A binder for the DUF3293 domain-containing protein from an Opitutae bacterium faces a chemically mixed site, where greasy side chains lie among charged ones and exposed stretches of backbone. It has to cover the nonpolar parts while offering partners to the polar groups it takes away from water. The binder here is a nanobody. Every structure and every verdict on binding below comes from computation, and none from experiment.

Target sequence: MNREYFKTIFLIPKIPEFWPVEFAIITANNPMDVKLPDQENDLRNQKLFDKIRDKVFLNIVGSSPDRSHQEHSFALTCSIQEAIQIGEEFEQRAVFYVREGMLKLIECSSSKSQEMGSFEDRLLLG

Starting nanobody: QVQLVESGGGLVQAGGSLRLSCAASGSISSFSILGWYRQAPGKQRELVAVIPSGGGAYYADSVEGRSTISSDNAKNTVYLQLSSLKPEDTAVYYCNALLIDRRTRTEAYDYWGQGTQVTVSS

The two are predicted to dock like this:
């Protein structure tokens, strides 16, 4: 399944009044873009939650525009280096990173980044 | 609802150039991302070029250095200039736009045009 990262939207039940200056959006779902059963993805995300439970984060969902593909994720206050480290640990091909409202996609293996525009232009209630 | 209408496709010799246009029925300055995708026979649809609302253009490796995406907000039109065309560029090219109304944030609207055929002969 080809995933179109450039069209990713983000679902959150309630938009916080302030976003951190820098944060990552990371999931443990579907390592290396291999779709797993929901039970297995939930277990992987529980491990990620356990790793970050004492850090500053919010729950957020990365989604296709039609909502047919959704990955429960965490908007985690951290550095780029920390985001890549966590993404690699959980076998993610890439993580999202937001700095001053601008979204990037970062490939974990190379640290190569791609600009994706305004984070707030992809934010949906839900 | 926004409609997207592509034009400018056709038959071209290898090494030639084409300019594709996508006319939108609404303001393109409101879109989160504007872009062009293509689908060759028997292949998955693939990204060609995109321009996010707050950022610079991105190009797929297969067209890097041979394509330019641009927009004209006054005309509500997105362009894709293709040059040094190869037979491998033969595909239906689709205009795409993603819109989230930032005031309501209730739905994502993923608009697609009907496509324009580009055929590159050797």
């Amino acid at each position: 399944m080809n995933r179109e990262y450039f069209k990713t939207i983000f679902l959150i039940p309630k938009i916080p009044e302030f976003w951190p200056v820098e944060f990552a959006i990371i999931t443990a779902n579907n390592p290396m873009d291999v779709k797993l059963p929901d039970q297995e993805n939930d277990l992987r995300n529980q491990k990620l939650f356990d790793k970050i439970r004492d850090k500053v984060f919010l729950n957020i969902v990365g989604s296709s525009p039609d909502r047919s593909h959704q990955e429960h994720s965490f908007a985690l206050t951290c550095s780029i280096q920390e985001a890549i480290q966590i993404g690699e640990e959980f076998e993610q091909r890439a993580v999202f990173y937001v700095r001053e409202g601008m979204l990037k996609l970062i490939e974990c293996s190379s640290s190569k980044s791609q600009e994706m525009g305004s984070f707030e232009d992809r934010l949906l209630l839900g | 609802q926004v409609q997207l209408v592509e034009s400018g496709g056709g038959l071209v010799q290898a090494g030639g150039s084409l300019r594709l246009s996508c006319a939108a029925s609404g303001s393109i300055s409101s879109f989160s991302i504007l872009g062009w995708y293509r689908q060759a026979p028997g292949k998955q649809r693939e990204l060609v070029a995109v321009i996010p609302s707050g950022g610079g253009a991105y190009y797929a490796d297969s067209v890097e250095g041979r394509s330019t995406i641009s927009s004209d907000n006054a005309k509500n039109t997105v362009y894709l200039q293709l040059s040094s065309l190869k037979p491998e560029d033969t595909a239906v090219y689709y205009c795409n736009a993603l819109l989230i109304d930032r005031r309501t944030r209730t739905e994502a609207y993923d608009y697609w045009g009907q496509g324009t055929q580009v055929t590159v002969s050797s």

Numbering runs sequentially along each chain, with no antibody scheme. Each step mutates the working design, the best so far, and is compared with it.

Step 1 is R105F, in CDR3. Binder Arg105 hydrogen-bonds to the backbone of target Glu120 and Leu123, leans on Leu123 and pairs backbones with Leu125. Would phenylalanine here make a poorer binder?

Prediction: Yes, a far poorer one. No reliable pose emerges, probably because an aromatic ring cannot donate the hydrogen bonds that arginine offers to backbone carbonyls. Arg105 stays.

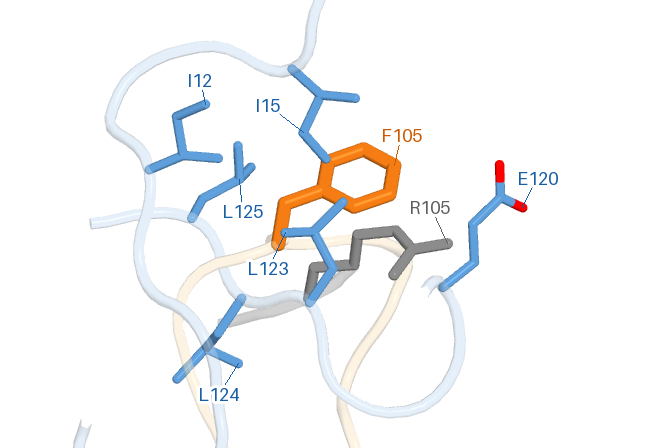
R105F overlaid on the earlier pose near target Glu120 and Leu123, with the old side chain gray, the new one orange and target residues blue. Each close-up shows one of several predicted models, with close polar atoms joined by dashes; a bond that most other predictions lack is treated as absent in the text.

Step 2 combines I100L, R102I and E107V in CDR3. Binder Ile100 rests on target Ile9, Arg122 and Leu124, Arg102 forms a salt bridge with target Asp121, and Glu107 grazes target Leu124. Is this variant an improvement or a regression?

Prediction: Neither; it binds about as well. Leu100 loses target Leu124, Ile102 touches Asp121 without a salt bridge, and Val107 remains peripheral. New hydrogen bonds from binder Tyr37 and Gly56 to target Glu4 and Glu115 may compensate. The working design stands.

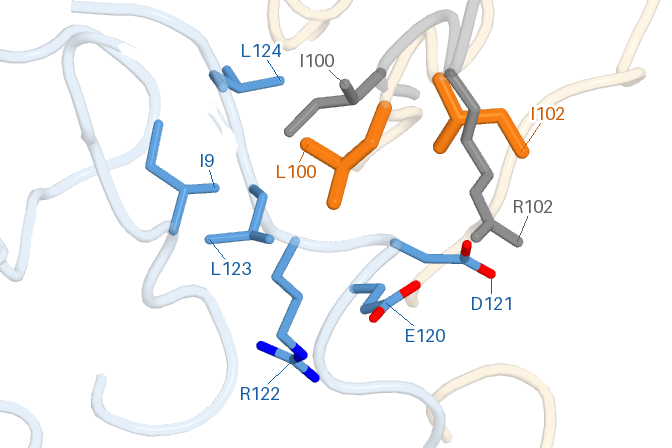
I100L and R102I near target Ile9, Asp121, Arg122 and Leu124.

Step 3 brings Y58G, L98F and R105L. Binder Tyr58, in CDR2, covers target Phe6 and Gln114, Leu98 in CDR3 meets target Pro65, and Arg105 holds the target backbone. What is the impact on binding strength?

Prediction: It decreases sharply, with no dependable pose. Removing an aromatic ring, enlarging a leucine and losing arginine's hydrogen bonds could each contribute. All three mutations are dropped.

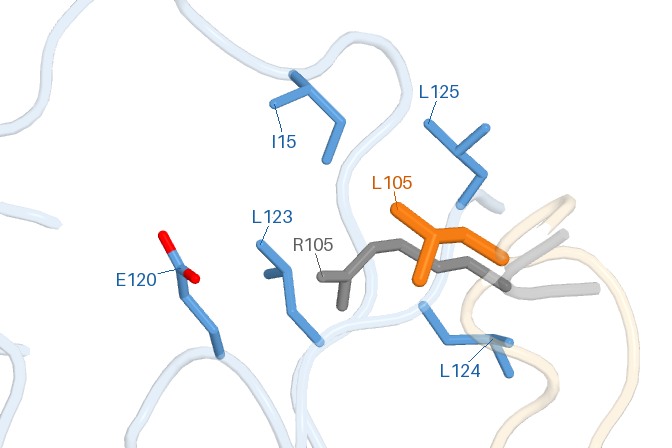
R105L near target Glu120, Leu123 and Leu125.

Step 4 changes CDR2 with S53R, G56S and Y58W. Binder Ser53 hydrogen-bonds to target Asp121, Gly56 has no lasting contact, and Tyr58 lies against target Phe6 and Gln114. How does this change affinity?

Prediction: It probably raises it. Arg53 forms a salt bridge with target Asp121, Ser56 hydrogen-bonds to Gln114 and pairs backbones with Glu115, and Trp58 keeps both of tyrosine's partners. Binder Asn96 also gains a hydrogen bond to target Lys7. Complementary charge, added polar bonds and a broader ring are all plausible causes, and the three mutations enter the working design together.

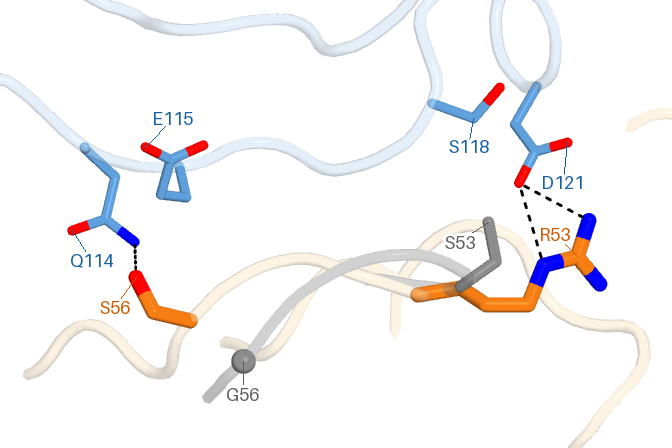
S53R and G56S with target Gln114, Glu115 and Asp121.

Step 5 is S32P, in CDR1, where binder Ser32 hydrogen-bonds to the backbone of target Asp121. Does proline weaken the hold on the target?

Prediction: No, the hold is essentially unaffected. Pro32 rests against Asp121, and binder Leu98 picks up target Lys7. The hydrogen bond appears dispensable, but proline brings no gain and is not kept.

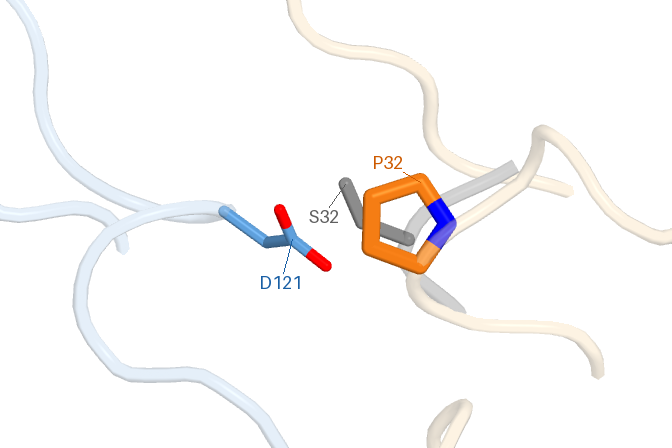
S32P beside target Asp121.

Step 6 joins S56P and A57V in CDR2 with N96F in CDR3. Binder Ser56 bonds to target Gln114 and Glu115, Ala57 brushes Gln114, and Asn96 bonds to target Lys7. Would these mutations make a poorer binder?

Prediction: Yes, much poorer. Pro56 and Phe96 merely lie against target Glu115 and Lys7, and Val57 finds no stable partner. Proline has neither a hydroxyl nor a backbone NH, and phenylalanine offers lysine no oxygen, so lost hydrogen bonds are the likely cost. None is retained.

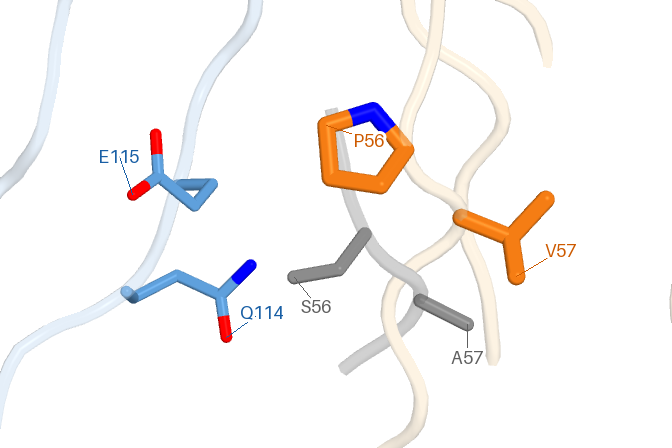
S56P and A57V near target Gln114 and Glu115.

Step 7 is S32N, again replacing the serine bonded to the backbone of target Asp121. Does binding improve or regress?

Prediction: It improves. Asn32 only skims Asp121, while binder Ile100 regains a contact with target Ile9 and binder Ile33 leaves target Arg122. These small shifts do not clearly explain the gain. Asn32 joins the working design.

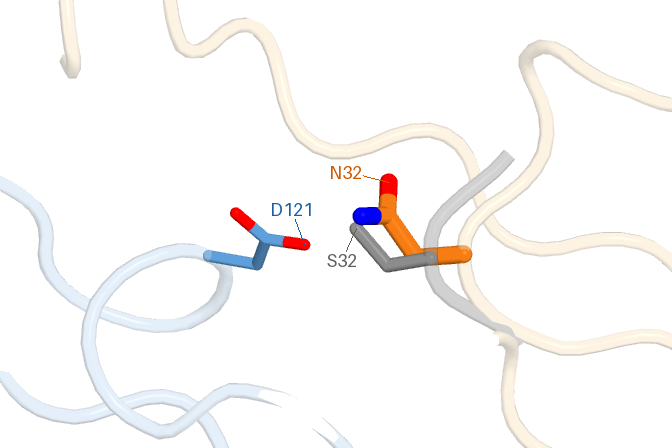
S32N beside target Asp121.

Step 8 pairs R53F with R105L. Binder Arg53 forms a salt bridge with target Asp121, and Arg105 now has one with target Glu120, alongside its bonds to the backbone. What happens to binding strength?

Prediction: It decreases. Phe53 makes only glancing contact with target Met116 through Ser118. Leu105 lies against target Leu125 and keeps the backbone pairing there, but both salt bridges are gone. This acidic patch seems to suit positive side chains better than greasy ones, though the two losses cannot be separated. Both arginines stay.

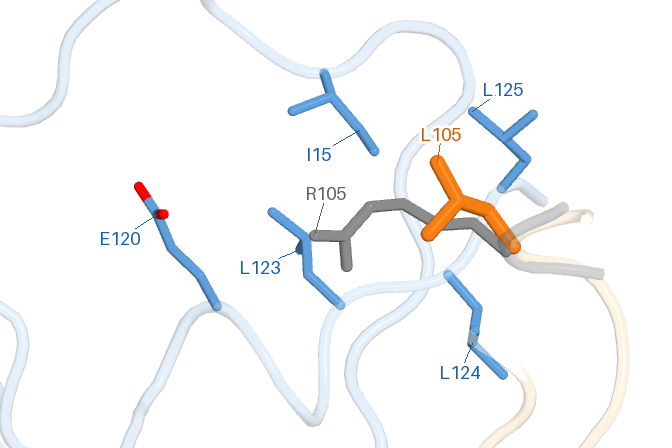
R105L with target Glu120, Leu124 and Leu125.

Step 9 makes I33A in CDR1 and T106N in CDR3. Binder Ile33 presses on target Lys7, and Thr106 bonds through its backbone to target Arg67. Which way does affinity move?

Prediction: Probably up. Ala33 just reaches target Phe6. Asn106 keeps the Arg67 bond, settles against target Leu125 and hydrogen-bonds to its backbone. Binder Arg102 gives up its salt bridge with Asp121 and takes over from Arg105 in bonding to the backbone of target Glu120 and Leu123. The added anchor on Leu125 may help, although the smaller Ala33 could matter too. Both mutations are carried forward.

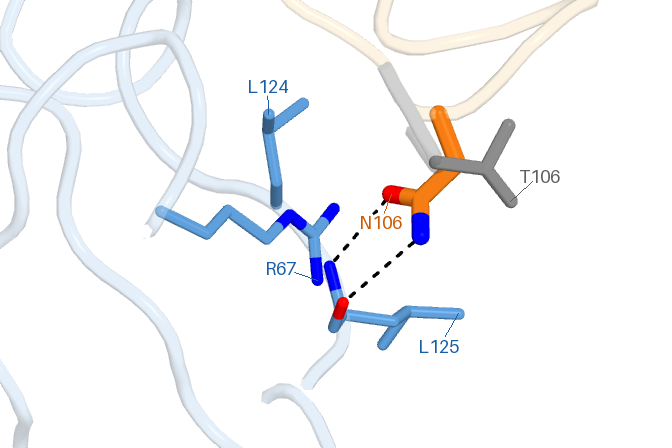
T106N with target Arg67, Leu124 and Leu125.

Step 10 combines G54D in CDR2 with D110G in CDR3. Binder Gly54 sits lightly against target Met102 and Gly117, and Asp110 forms a salt bridge with target Lys7. Does the pair loosen the binder's grip?

Prediction: Yes, greatly, and no credible pose remains. Aspartate may crowd the space at 54, while glycine at 110 removes lysine's counter-charge. Either could be responsible, and neither is kept.

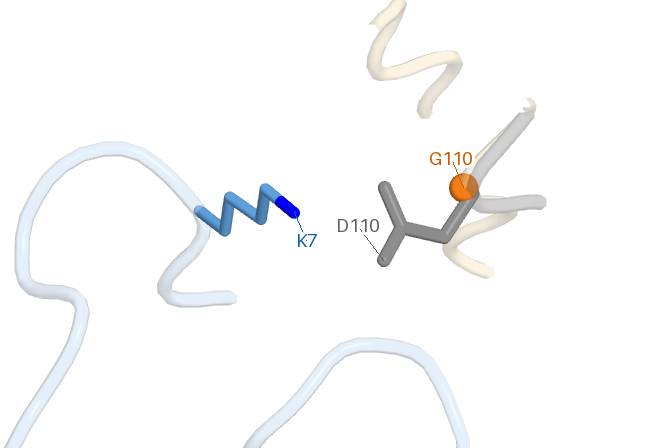
D110G overlaid on the earlier pose beside target Lys7.

Step 11 introduces P52G, N96E and I100T. Binder Pro52, in CDR2, rests on target Met116, Asn96 bonds to target Lys7, and Ile100 nestles among target Ile9, Arg122 and Leu124. Would this be a poorer binder?

Prediction: Yes, by a wide margin. Glu96 gains a salt bridge with Lys7 and Thr100 a hydrogen bond to the backbone of target Asp121, but Gly52 loses its contact. The new polar bonds apparently cannot repay the nonpolar packing lost at 52 and 100, and binder Tyr37 also loses its bond to target Glu4. The working design is unchanged.

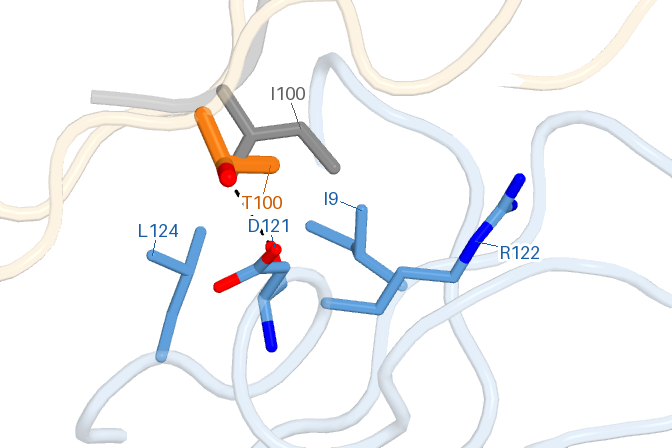
I100T near target Ile9, Asp121, Arg122 and Leu124.

Step 12 is G54T alone, at the binder glycine that brushes target Met102 and Gly117. Is this an improvement or a regression for binding?

Prediction: A large regression. Thr54 pairs backbones with target Gly117, but binder Ser56 loses bonds to target Gln114 and Glu115, and binder Asn96 releases target Lys7. The loop may need glycine's small size or backbone freedom to seat its neighbors. Gly54 stays.

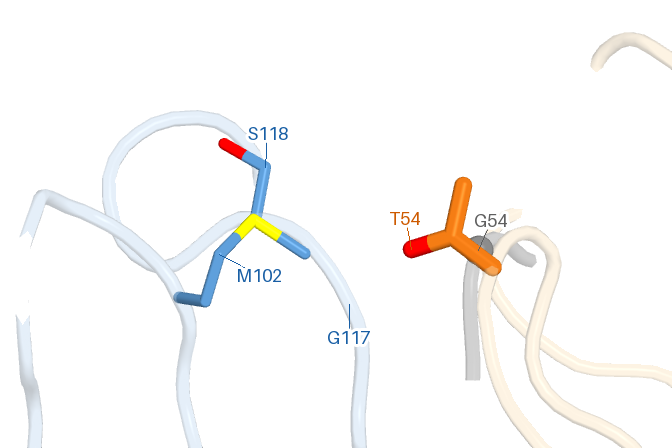
G54T near target Met102, Gly117 and Ser118.

Step 13 is G55Y. This CDR2 glycine lightly touches target Glu115, Met116 and Gly117. What effect does tyrosine have on binding strength?

Prediction: It falls steeply, and no trustworthy pose is found. The loop runs beside a target strand here, so a bulky ring probably lacks room or distorts the turn. The mutation is discarded.

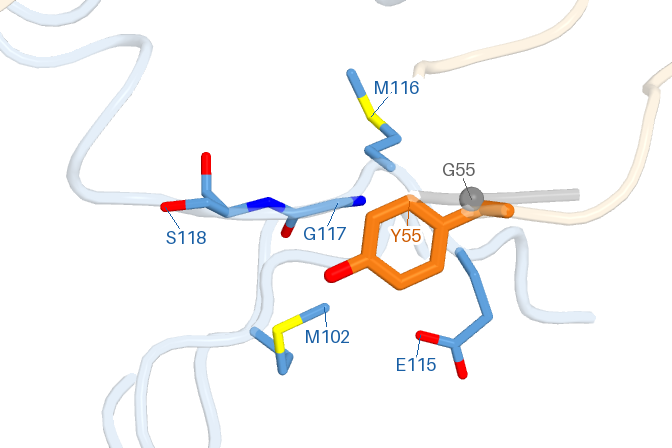
G55Y overlaid on the earlier pose near target Glu115, Met116 and Gly117.

Step 14 groups S56F, W58Y and N106T. Binder Ser56 bonds to target Gln114 and Glu115, Trp58 covers target Phe6 and Gln114, and Asn106 holds target Arg67 and Leu125. How does affinity respond?

Prediction: It probably drops a long way, with no convincing pose. Tyr58 and Thr106 both occur in earlier designs that do dock, so suspicion falls on Phe56, a large ring replacing a small hydrogen-bonding group. The reversions may also contribute. All are set aside.

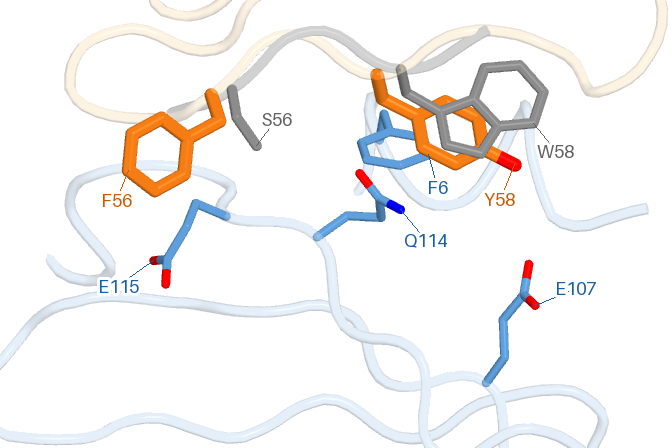
S56F and W58Y overlaid on the earlier pose near target Phe6, Gln114 and Glu115.

Step 15 is N96A, at the CDR3 asparagine that hydrogen-bonds to target Lys7. Does alanine reduce the hold?

Prediction: Yes, severely. Ala96 has no lasting partner and the pose shifts, with binder Tyr37 leaving target Glu4 and binder Arg102 losing its bond to target Leu123. This single mutation suggests that the asparagine helps position the whole nanobody. Asn96 stays.

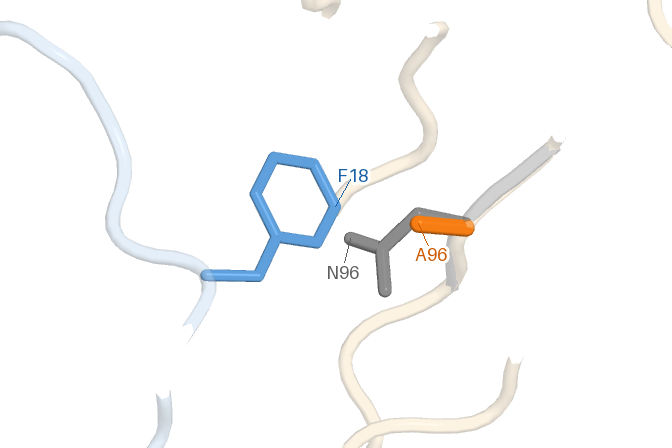
N96A with the old binder overlaid on the new pose and target Phe18 drawn.

Step 16 pairs V50T and G54M in CDR2. Binder Val50 lies against target Phe6, and Gly54 skims target Met102 and Gly117. Would the resulting nanobody bind more poorly?

Prediction: Yes, far more poorly, with no reliable pose. Methionine fits the pattern of position 54 resisting side chains, though threonine's hydroxyl beside target Phe6 may add to the cost. Neither is adopted.

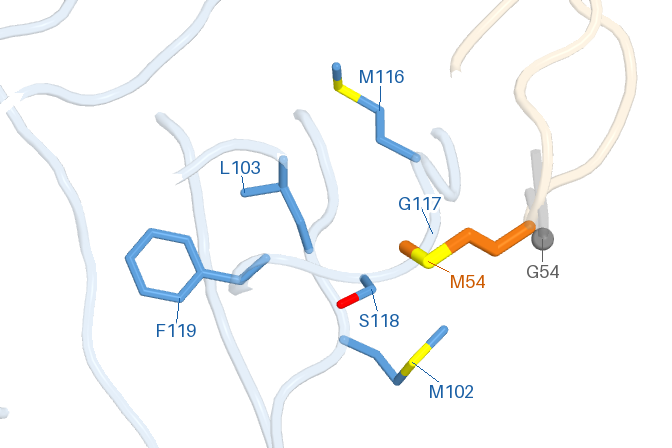
G54M overlaid on the earlier pose near target Met102, Met116 and Gly117.

Step 17 makes A33G, N106R and A108E. Binder Ala33 grazes target Phe6, Asn106 bonds to target Arg67 and Leu125, and Ala108 in CDR3 fits against target Ile9 and Pro65. Does binding advance or regress?

Prediction: It regresses badly. None of the new residues holds a stable contact. Arg106 may be repelled by target Arg67, and Glu108 brings charge to a nonpolar spot. These mutations are dropped.

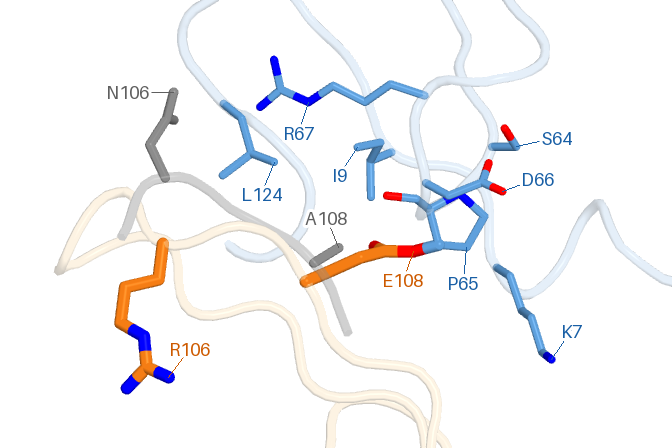
A108E and N106R near target Ile9, Pro65 and Arg67.

The best design is therefore the one from step 9, carrying S32N, I33A, S53R, G56S, Y58W and T106N. It is predicted to bind far better than the starting nanobody, with a confidently modelled interface.

Final nanobody: QVQLVESGGGLVQAGGSLRLSCAASGSISSFNALGWYRQAPGKQRELVAVIPRGGSAWYADSVEGRSTISSDNAKNTVYLQLSSLKPEDTAVYYCNALLIDRRTRNEAYDYWGQGTQVTVSS

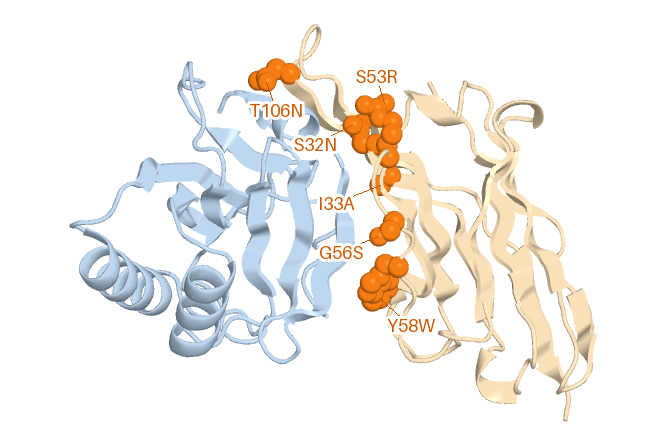
The final complex, with the target pale blue, the binder pale orange and the side chains that differ from the start as orange spheres.

The predictions favor nonpolar side chains over this target's greasy patches. Binder Leu47, Val50 and Trp58 surround target Phe6, Pro52 meets Met116, and Leu98, Ile100 and Ala108 share target Ile9, Pro65 and Leu124. Around target Lys7 they favor oxygen-bearing partners, namely binder Tyr37, Asn96 and Asp110.

Near target Glu120 and Asp121, the models prefer arginines, at binder positions 53 and 102, and also at 105, although it is no longer a main contact in the final pose. Compact hydrogen-bonding residues suit the exposed target backbone, with binder Ser56 at Gln114 and Glu115 and Asn106 at Leu125. Several of these preferences rest on grouped mutations and remain tentative.

The clearest things to avoid, by these predictions, are bulk in place of binder Gly54 or Gly55, removal of the amide at 96, and an aromatic ring in place of Arg105.